# Designing a minibinder against a nuclear transport factor 2 family protein

The target is a nuclear transport factor 2 family protein from Chitinophagaceae.

Target sequence, possibly a single domain: MNKFLLILFYSFISCASLAQSGVNEYKKMIDSAIIMQPAQLEGNVYLIDQNNQPYILESDKSEQKFKSISIEAKENRKLIKRGIRVWKILPVLVKNQLLITIVDFYVSYRRKNYSFLNGGGAKIKFEYSCEENQWVLIESNWSGI

Starting binder sequence: QKIDVTLTIEDEDGTTWTFKARTDLESLLDAIKDFIAAFSSDLDLEELVEKLSENLTDSEIVELVEEILKAKSSSSKSKIKRISFKVRD

Co-folded model of the target and the binder:
Amino acid sequence: MNKFLLILFYSFISCASLAQSGVNEYKKMIDSAIIMQPAQLEGNVYLIDQNNQPYILESDKSEQKFKSISIEAKENRKLIKRGIRVWKILPVLVKNQLLITIVDFYVSYRRKNYSFLNGGGAKIKFEYSCEENQWVLIESNWSGI
Amino acid sequence: QKIDVTLTIEDEDGTTWTFKARTDLESLLDAIKDFIAAFSSDLDLEELVEKLSENLTDSEIVELVEEILKAKSSSSKSKIKRISFKVRD
Repeated sequence: MNKFLLILFYSFISCASLAQSGVNEYKKMIDSAIIMQPAQLEGNVYLIDQNNQPYILESDKSEQKFKSISIEAKENRKLIKRGIRVWKILPVLVKNQLLITIVDFYVSYRRKNYSFLNGGGAKIKFEYSCEENQWVLIESNWSGI
Repeated sequence: QKIDVTLTIEDEDGTTWTFKARTDLESLLDAIKDFIAAFSSDLDLEELVEKLSENLTDSEIVELVEEILKAKSSSSKSKIKRISFKVRD
């Protein structure tokens, strides 16, 4: 992880700006959580949100090639048929902590069946500190299954 | 030792969704949470708990129910025709 990028990210988030762009700040933290994961796969990783809709990554500074997909769209079944690597992005905000779970799946499609093979994933935690007037990364853990 | 865990869900139009993990028994709850997270529709909580309870302790079931309630989406319209859950050692 490039520490300079983390410093810039934290500098951009302040208590004075939270009411102005709270949704944008959460999006940037989620994107940061995705791109900070070590590049461990060749090829594309397809990003989906909690509703299996495309997750759009707005910054692509990672060594990993990211794309997005709607898993449930029938026109994507041809692509999914050969198998694709999917990260499902699950952000949860509880009080002043943003918990981001990334579930790593290998997804394939055959004969009206979607198969999701679990490969593990990541848990990332940010906590807002009013004393420091910024969100602070307090945990990031990738584990296999 | 490793076990194979499979959850299969069939929706009303006949499309099936199969979620698989090879894990150990201590990680079974986490694998199930990942399956639930991968399926974005509202699940029949009572049926799911009934199917899973044979392989989980009471405290694990409570934790699972809490996770489902946190993840529940009010806007989901997926309808489930059948649920099947298997654990093999």

All structures and outcomes here are computed predictions, unconfirmed by experiment.

## Design 1

For the binder carrying p.Thr18Leu, p.Arg22Ile, p.Ala37Asp and p.Ala38Gln, predicted affinity declines sharply. In the starting binder, Thr18 on strand 2 pairs its backbone with target Tyr114 and Phe116, while Ala37 and Ala38 on helix 1 make backbone hydrogen bonds to target Lys88. The variant cannot be placed reliably, so no new contacts explain the loss. The starting binder remains the template, meaning the best design so far, on which the next is built.

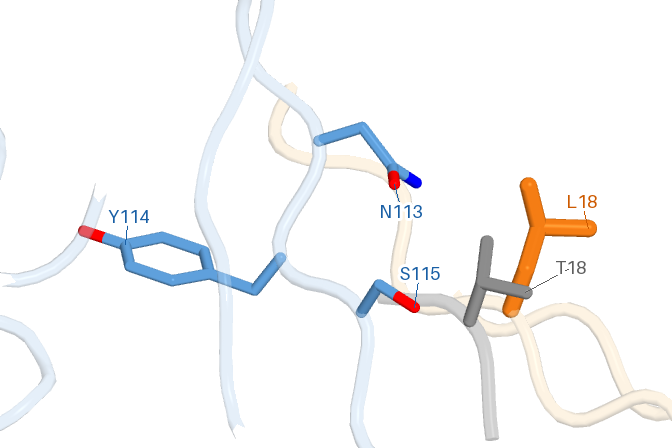
The p.Thr18Leu swap laid onto the template's pose, with the old side chain gray, the new one orange, and target Asn113, Tyr114 and Ser115 blue. These views use one predicted model apiece and draw its polar contacts as dashes; a bond that most other predictions lack is treated as absent in the text.

## Design 2

The swaps p.Lys20Ser and p.Ser41Gly are predicted to be favorable for binding. Binder Ser20 makes the same backbone hydrogen bonds with target Phe116 and Asn118 as lysine does, and loop position 41 has no stable contact either way. The contacts leave the gain unexplained. This design becomes the template.

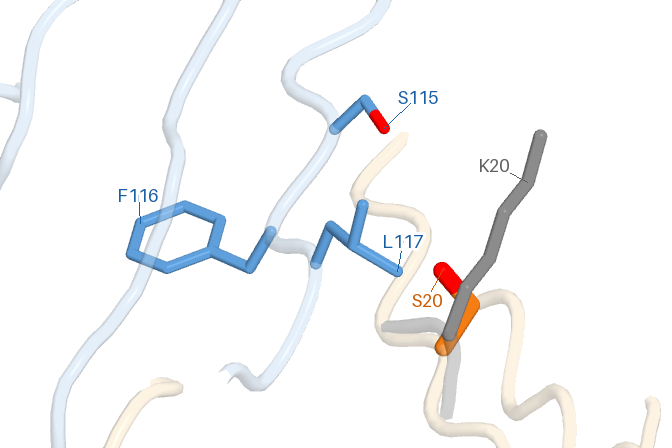
The p.Lys20Ser swap with target Ser115, Phe116 and Leu117.

## Design 3

Versus the template, the design with p.Thr18Tyr, p.Ser20Trp, p.Asp34Tyr and p.Ala37Gln is predicted to bind far worse. In the template, Thr18 and Ser20 pair with the target's strand, and Asp34 rests on target Val103 and hydrogen-bonds to target Asn118. Three new aromatic side chains may crowd these sites, but there is no dependable pose to check. The template stays.

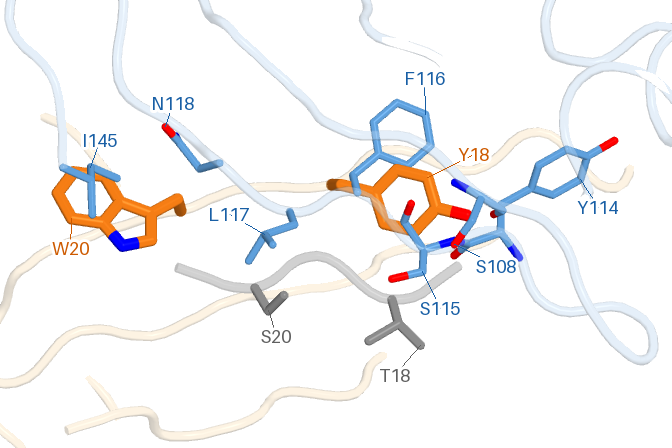
The p.Thr18Tyr and p.Ser20Trp swaps laid onto the template's pose, with target Tyr114 through Asn118 and Ile145.

## Design 4

Per the model, binding after p.Trp17Tyr, p.Phe35Glu and p.Phe39Ser moves downward from the template. Binder Trp17 lies against target Glu72, Tyr114 and Phe116, whereas the smaller tyrosine misses Phe116. The binder shifts, and its Ala38 leaves target Phe105. New salt bridges join binder Glu35 to target Lys88 and binder Asp34 to target Lys123, but apparently cannot repay the lost contacts. The swaps are dropped.

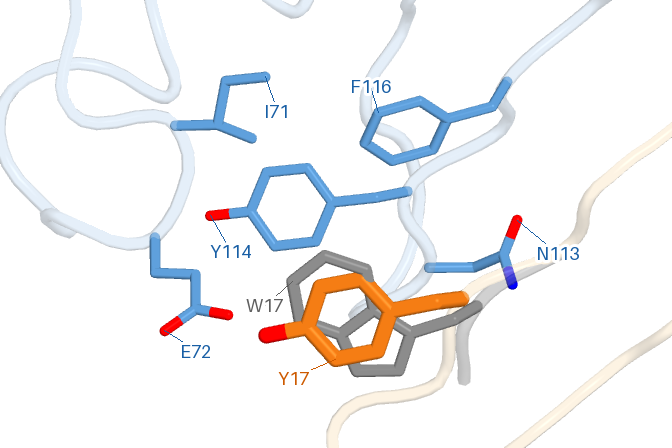
The p.Trp17Tyr swap with target Ile71, Glu72, Tyr114 and Phe116.

## Design 5

For the variant with p.Gly14Phe, p.Thr16Asp, p.Ala21Tyr and p.Ser76Met, computed affinity declines. Binder Asp16 keeps the backbone pairing with target Lys112 and Tyr114 but lacks threonine's additional hydrogen bonds. In a shifted pose, binder Tyr21 meets target Phe105, while binder Ala38 loses that contact. Aspartate's low preference for strands may contribute, though no swap is isolated. The template is unchanged.

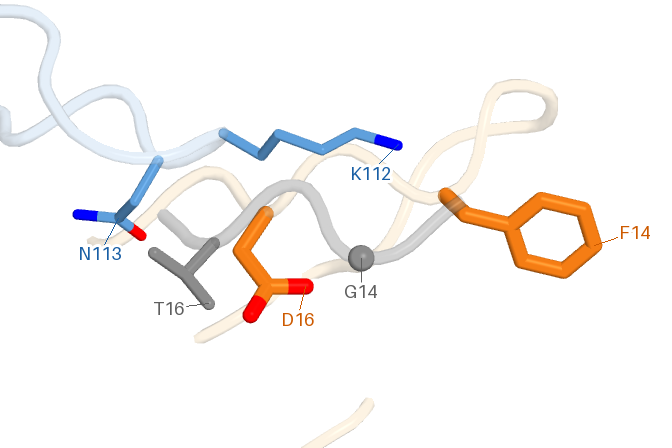
The p.Thr16Asp and p.Gly14Phe swaps with target Lys112 and Asn113.

## Design 6

Together, p.Ala38Gly, p.Leu43Pro and p.Ser84Thr have a favorable predicted effect on binding. Binder Ala38 contacts target Asn52, Lys88 and Phe105; glycine instead forms a backbone hydrogen bond with target Gln50. Binder Phe19 trades target Phe116 for Phe105 and Asn118, and binder Trp17 gains target Ile71. Removing a methyl group may let the helix settle differently, although binder positions 43 and 84, which lack stable contacts, could act indirectly. All three swaps enter the template.

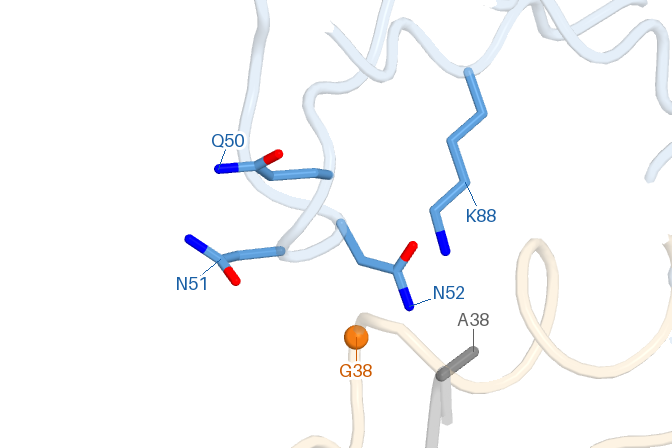
The p.Ala38Gly swap, with the old binder laid onto the new pose, beside target Gln50, Asn51, Asn52 and Lys88.

## Design 7

Versus the template, the design with p.Thr15Glu, p.Ala21Glu and p.Ala37Glu is expected to bind much worse. The template's Thr15 sits against target Tyr114, its Ala21 against target Asn118, and its Ala37 grazes target Lys88 and Leu90. Long, charged side chains may be costly to fit there, but the variant yields no trustworthy pose. None is kept.

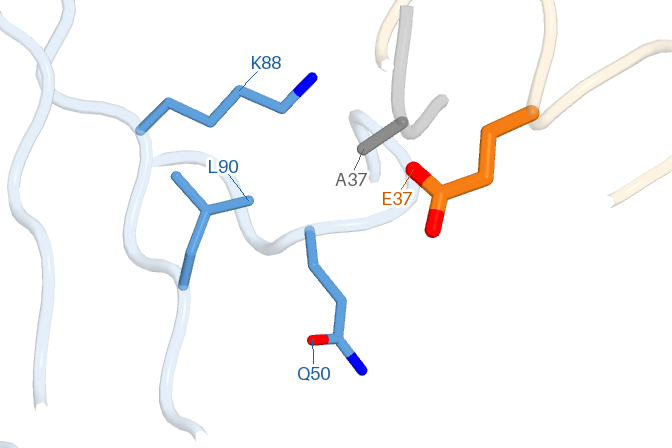
The p.Ala37Glu swap laid onto the template's pose, with target Gln50, Lys88 and Leu90.

## Design 8

After p.Lys2Gln, p.Thr16Arg, p.Ala31Ser and p.Phe35Asn, modelled binding moves steeply downward. Binder Arg16 preserves the strand pairing and adds a hydrogen bond to the backbone of target Arg111. However, the template's Phe35 now nestles against target Phe105 and Phe116, and asparagine only brushes target Lys88. Losing that aromatic packing is a plausible cause. The template stands.

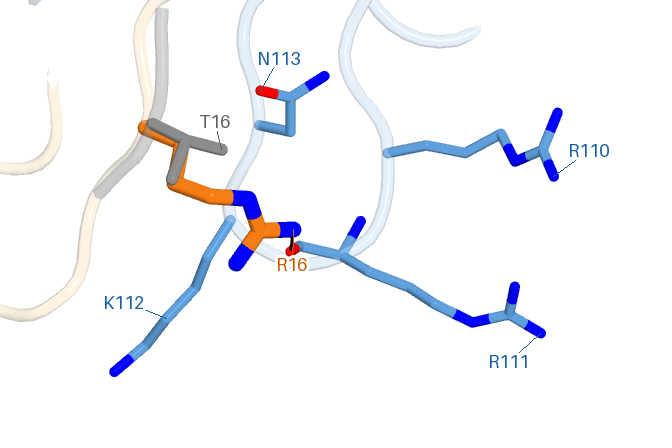
The p.Thr16Arg swap with target Arg110, Arg111, Lys112 and Asn113.

## Design 9

For the variant with p.Phe35Tyr, p.Ile36Leu, p.Ala37Ser and p.Gly38Ala, predicted affinity declines greatly. The pose changes, and none of these four helix positions holds a stable contact. Gone are the aromatic packing of binder Phe35 and the bond from binder Gly38 to target Gln50. This stretch seems sensitive even to conservative swaps, at least in combination. They are discarded.

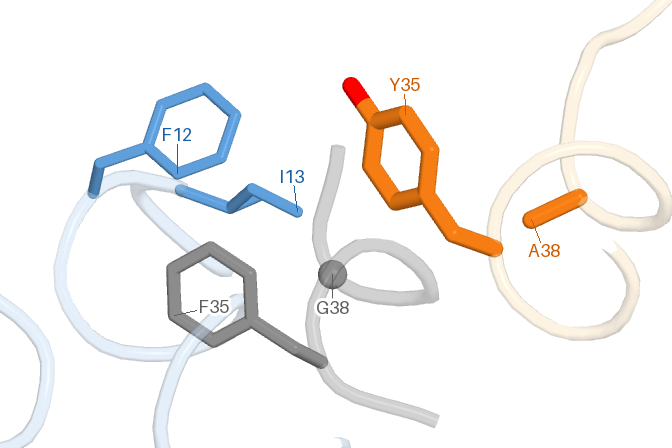
The p.Phe35Tyr and p.Gly38Ala swaps, with the old binder laid onto the new pose, and target Phe12 and Ile13.

## Design 10

The combination of p.Gly14Trp, p.Thr16Phe, p.Asp34Trp and p.Ala37Tyr is predicted to be strongly unfavorable. Binder Asp34 lies on target Leu90 and Val103, with a backbone hydrogen bond to target Lys88; tryptophan makes only glancing contacts. Binder Tyr37 does reach target Leu90 and Thr101, and binder Phe16 stays paired, but the pose shifts. The large rings may displace the helix. The template is retained.

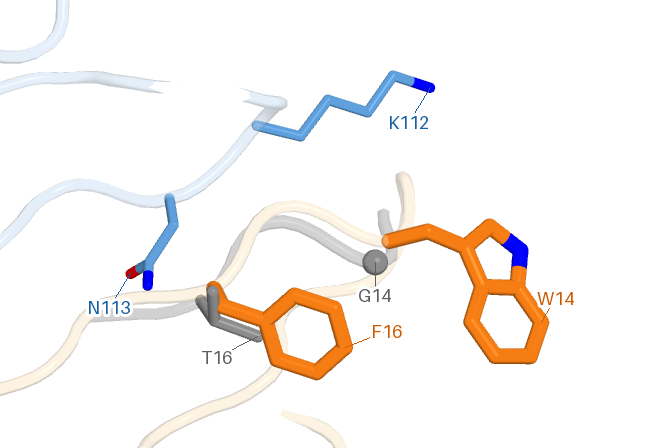
The p.Thr16Phe and p.Gly14Trp swaps with target Lys112 and Asn113.

## Design 11

Versus the template, the design with p.Ala21Leu, p.Phe35Glu, p.Gly38Phe and p.Phe39Pro is predicted to bind far worse. Binder Leu21 touches target Asn118 as alanine does, but the binder moves and its positions 35 and 38 lose their hold. Charge in place of a ring, bulk in place of glycine and a helix-breaking proline could each be responsible. Nothing carries forward.

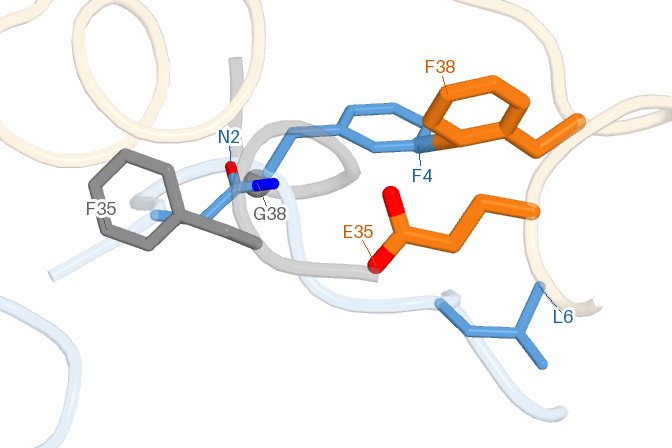
The p.Gly38Phe and p.Phe35Glu swaps, with the old binder laid onto the new pose, and target Asn2, Phe4 and Leu6.

## Design 12

Per the model, binding after p.Trp17Tyr, p.Ala37Trp, p.Lys72Ala and p.Ile80Leu falls far below the template's. Binder Tyr17 keeps target Glu72 and Tyr114 but loses Ile71 and Phe116, again suggesting that tryptophan's wider ring spans this patch better. The other three new residues find no lasting contact, and binder Phe35 and Gly38 lose their backbone bonds to the target. The template stays.

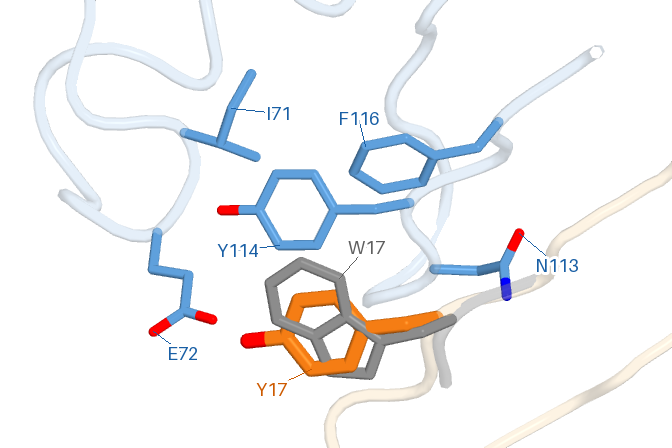
The p.Trp17Tyr swap with target Ile71, Glu72, Asn113, Tyr114 and Phe116.

## Design 13

For the variant with p.Thr15Val, p.Arg22Trp and p.Phe35Met, computed affinity declines steeply. Binder Val15 still rests on target Tyr114, and binder position 22 remains peripheral. In the altered pose, binder Met35 keeps none of phenylalanine's contacts, which suggests that hydrophobicity alone is insufficient there. The swaps are set aside.

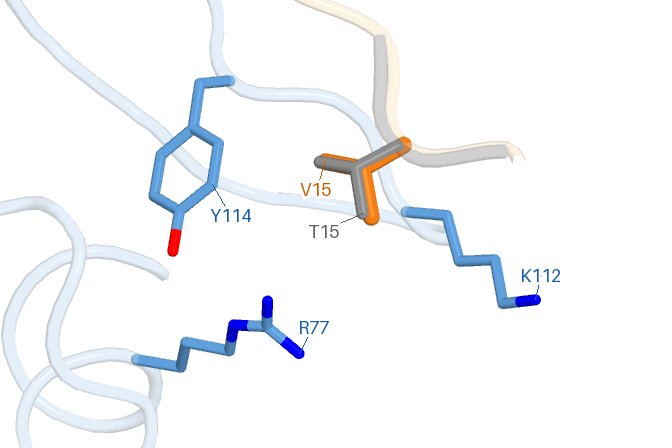
The p.Thr15Val swap with target Arg77, Lys112 and Tyr114.

## Design 14

The set p.Asp30Gln, p.Asp34Asn, p.Glu46Met and p.Ser73Ala is predicted to be favorable. Binder Gln30 reaches target Ile145, which aspartate does not, and binder Ala31 joins it. Binder Asn34 keeps target Val103 and exchanges target Lys88 and Leu90 for packing and a hydrogen bond with target Asn118. Binder Phe35 loses its hold on target Lys88 and Phe116, while binder positions 46 and 73 remain without stable contacts. Neutral amides may be easier to bury here than carboxylates, though no single swap can be credited. This design becomes the template.

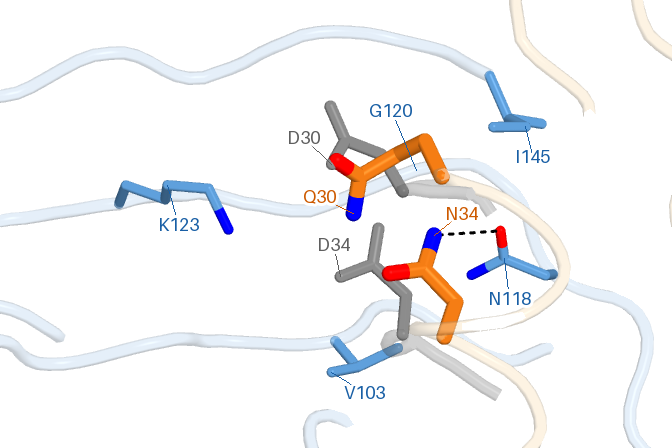
The p.Asp34Asn and p.Asp30Gln swaps, with the old binder laid onto the new pose, beside target Val103, Asn118, Lys123 and Ile145.

## Design 15

Versus the template, the design with p.Thr16Ile, p.Asp24Ser, p.Glu26Lys and p.Glu66Lys is predicted to bind better. Binder Ile16 retains the backbone pairing and leans on target Asn113, so threonine's extra hydrogen bonds appear dispensable. Both residues branch at the beta carbon, a shape that suits strands. The other swaps make no stable contact but shift the binder's charge in the positive direction, and binder Lys33 now approaches the like-charged target Lys123. The contacts do not clearly explain the gain. All four swaps join the template.

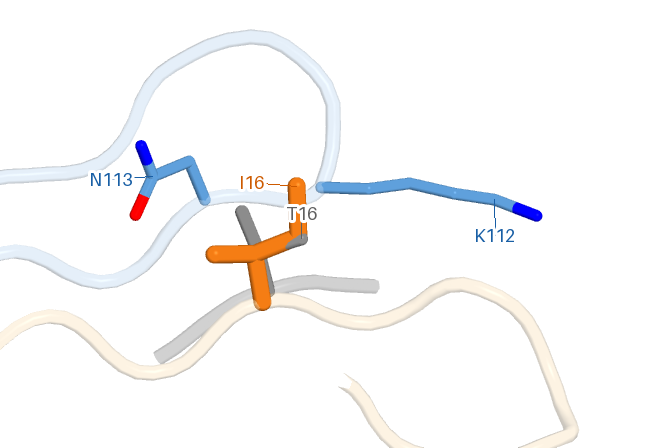
The p.Thr16Ile swap with target Lys112 and Asn113.

## Design 16

After p.Gly14Glu, p.Ile16His, p.Thr18Asp and p.Phe19Tyr, modelled binding moves sharply downward. The contacts offer no reason: the strand pairing persists, and binder Tyr19 meets target Phe105 and Phe116 just as phenylalanine does. Replacing two beta-branched residues may weaken the strand, or the added hydroxyl may be costly to bury. The template is unchanged.

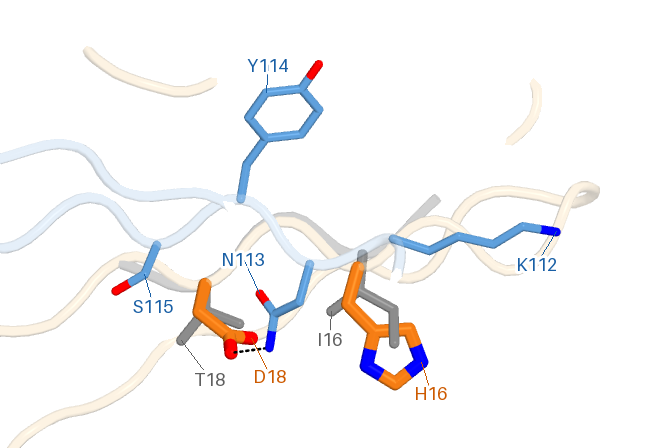
The p.Thr18Asp and p.Ile16His swaps with target Lys112, Asn113, Tyr114 and Ser115.

## What this target wants from a binder

Design 15 is the overall best, combining the swaps of designs 2, 6, 14 and 15. Its interface is modelled with confidence, and it is predicted to bind far better than the start.

Final binder sequence: QKIDVTLTIEDEDGTIWTFSARTSLKSLLQAIKNFIAGFSGDPDLMELVEKLSENLTDSEIVELVKEILKAKASSSKSKIKRITFKVRD

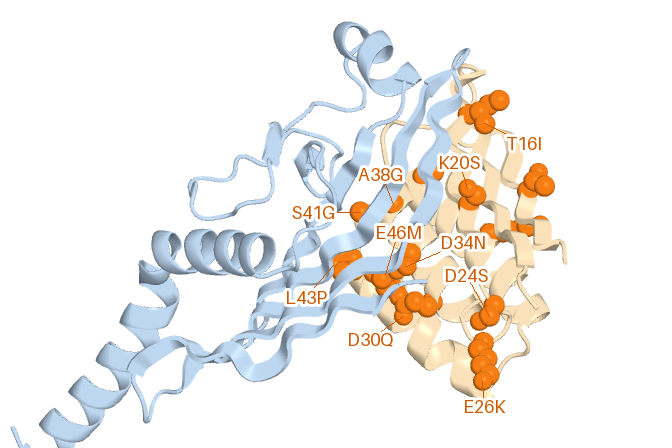
The whole final complex, with the target pale blue, the binder pale orange, and side chains that differ from the start as orange spheres.

The predictions favor a binder strand whose positions 16, 18 and 20 pair, backbone to backbone, with target Lys112, Tyr114, Phe116 and Asn118. Beta-branched residues seem to suit binder positions 16 (isoleucine or threonine) and 18 (threonine), and serine suffices at 20. Between them, binder Trp17 and Phe19 cover the aromatic surface of target Tyr114, Phe116 and Phe105.

On binder helix 1, the predictions favor neutral amides at 30 and 34, facing target Ile145, Val103 and Asn118. They also favor the tiny Ala37 and Gly38, whose backbones both bond to target Lys88 in the final complex. Binder Phe35 looks worth keeping: it is not a main contact in that complex, yet every design that replaces it fares worse.

The predictions argue against tyrosine at binder position 17, aromatic bulk at 34, large side chains at 14, 21 or 38, and replacing binder Thr18 or Ala37. An added salt bridge or hydrogen bond need not help when aromatic packing is lost. Because every design changes several residues at once, these preferences are inferences from groups of swaps.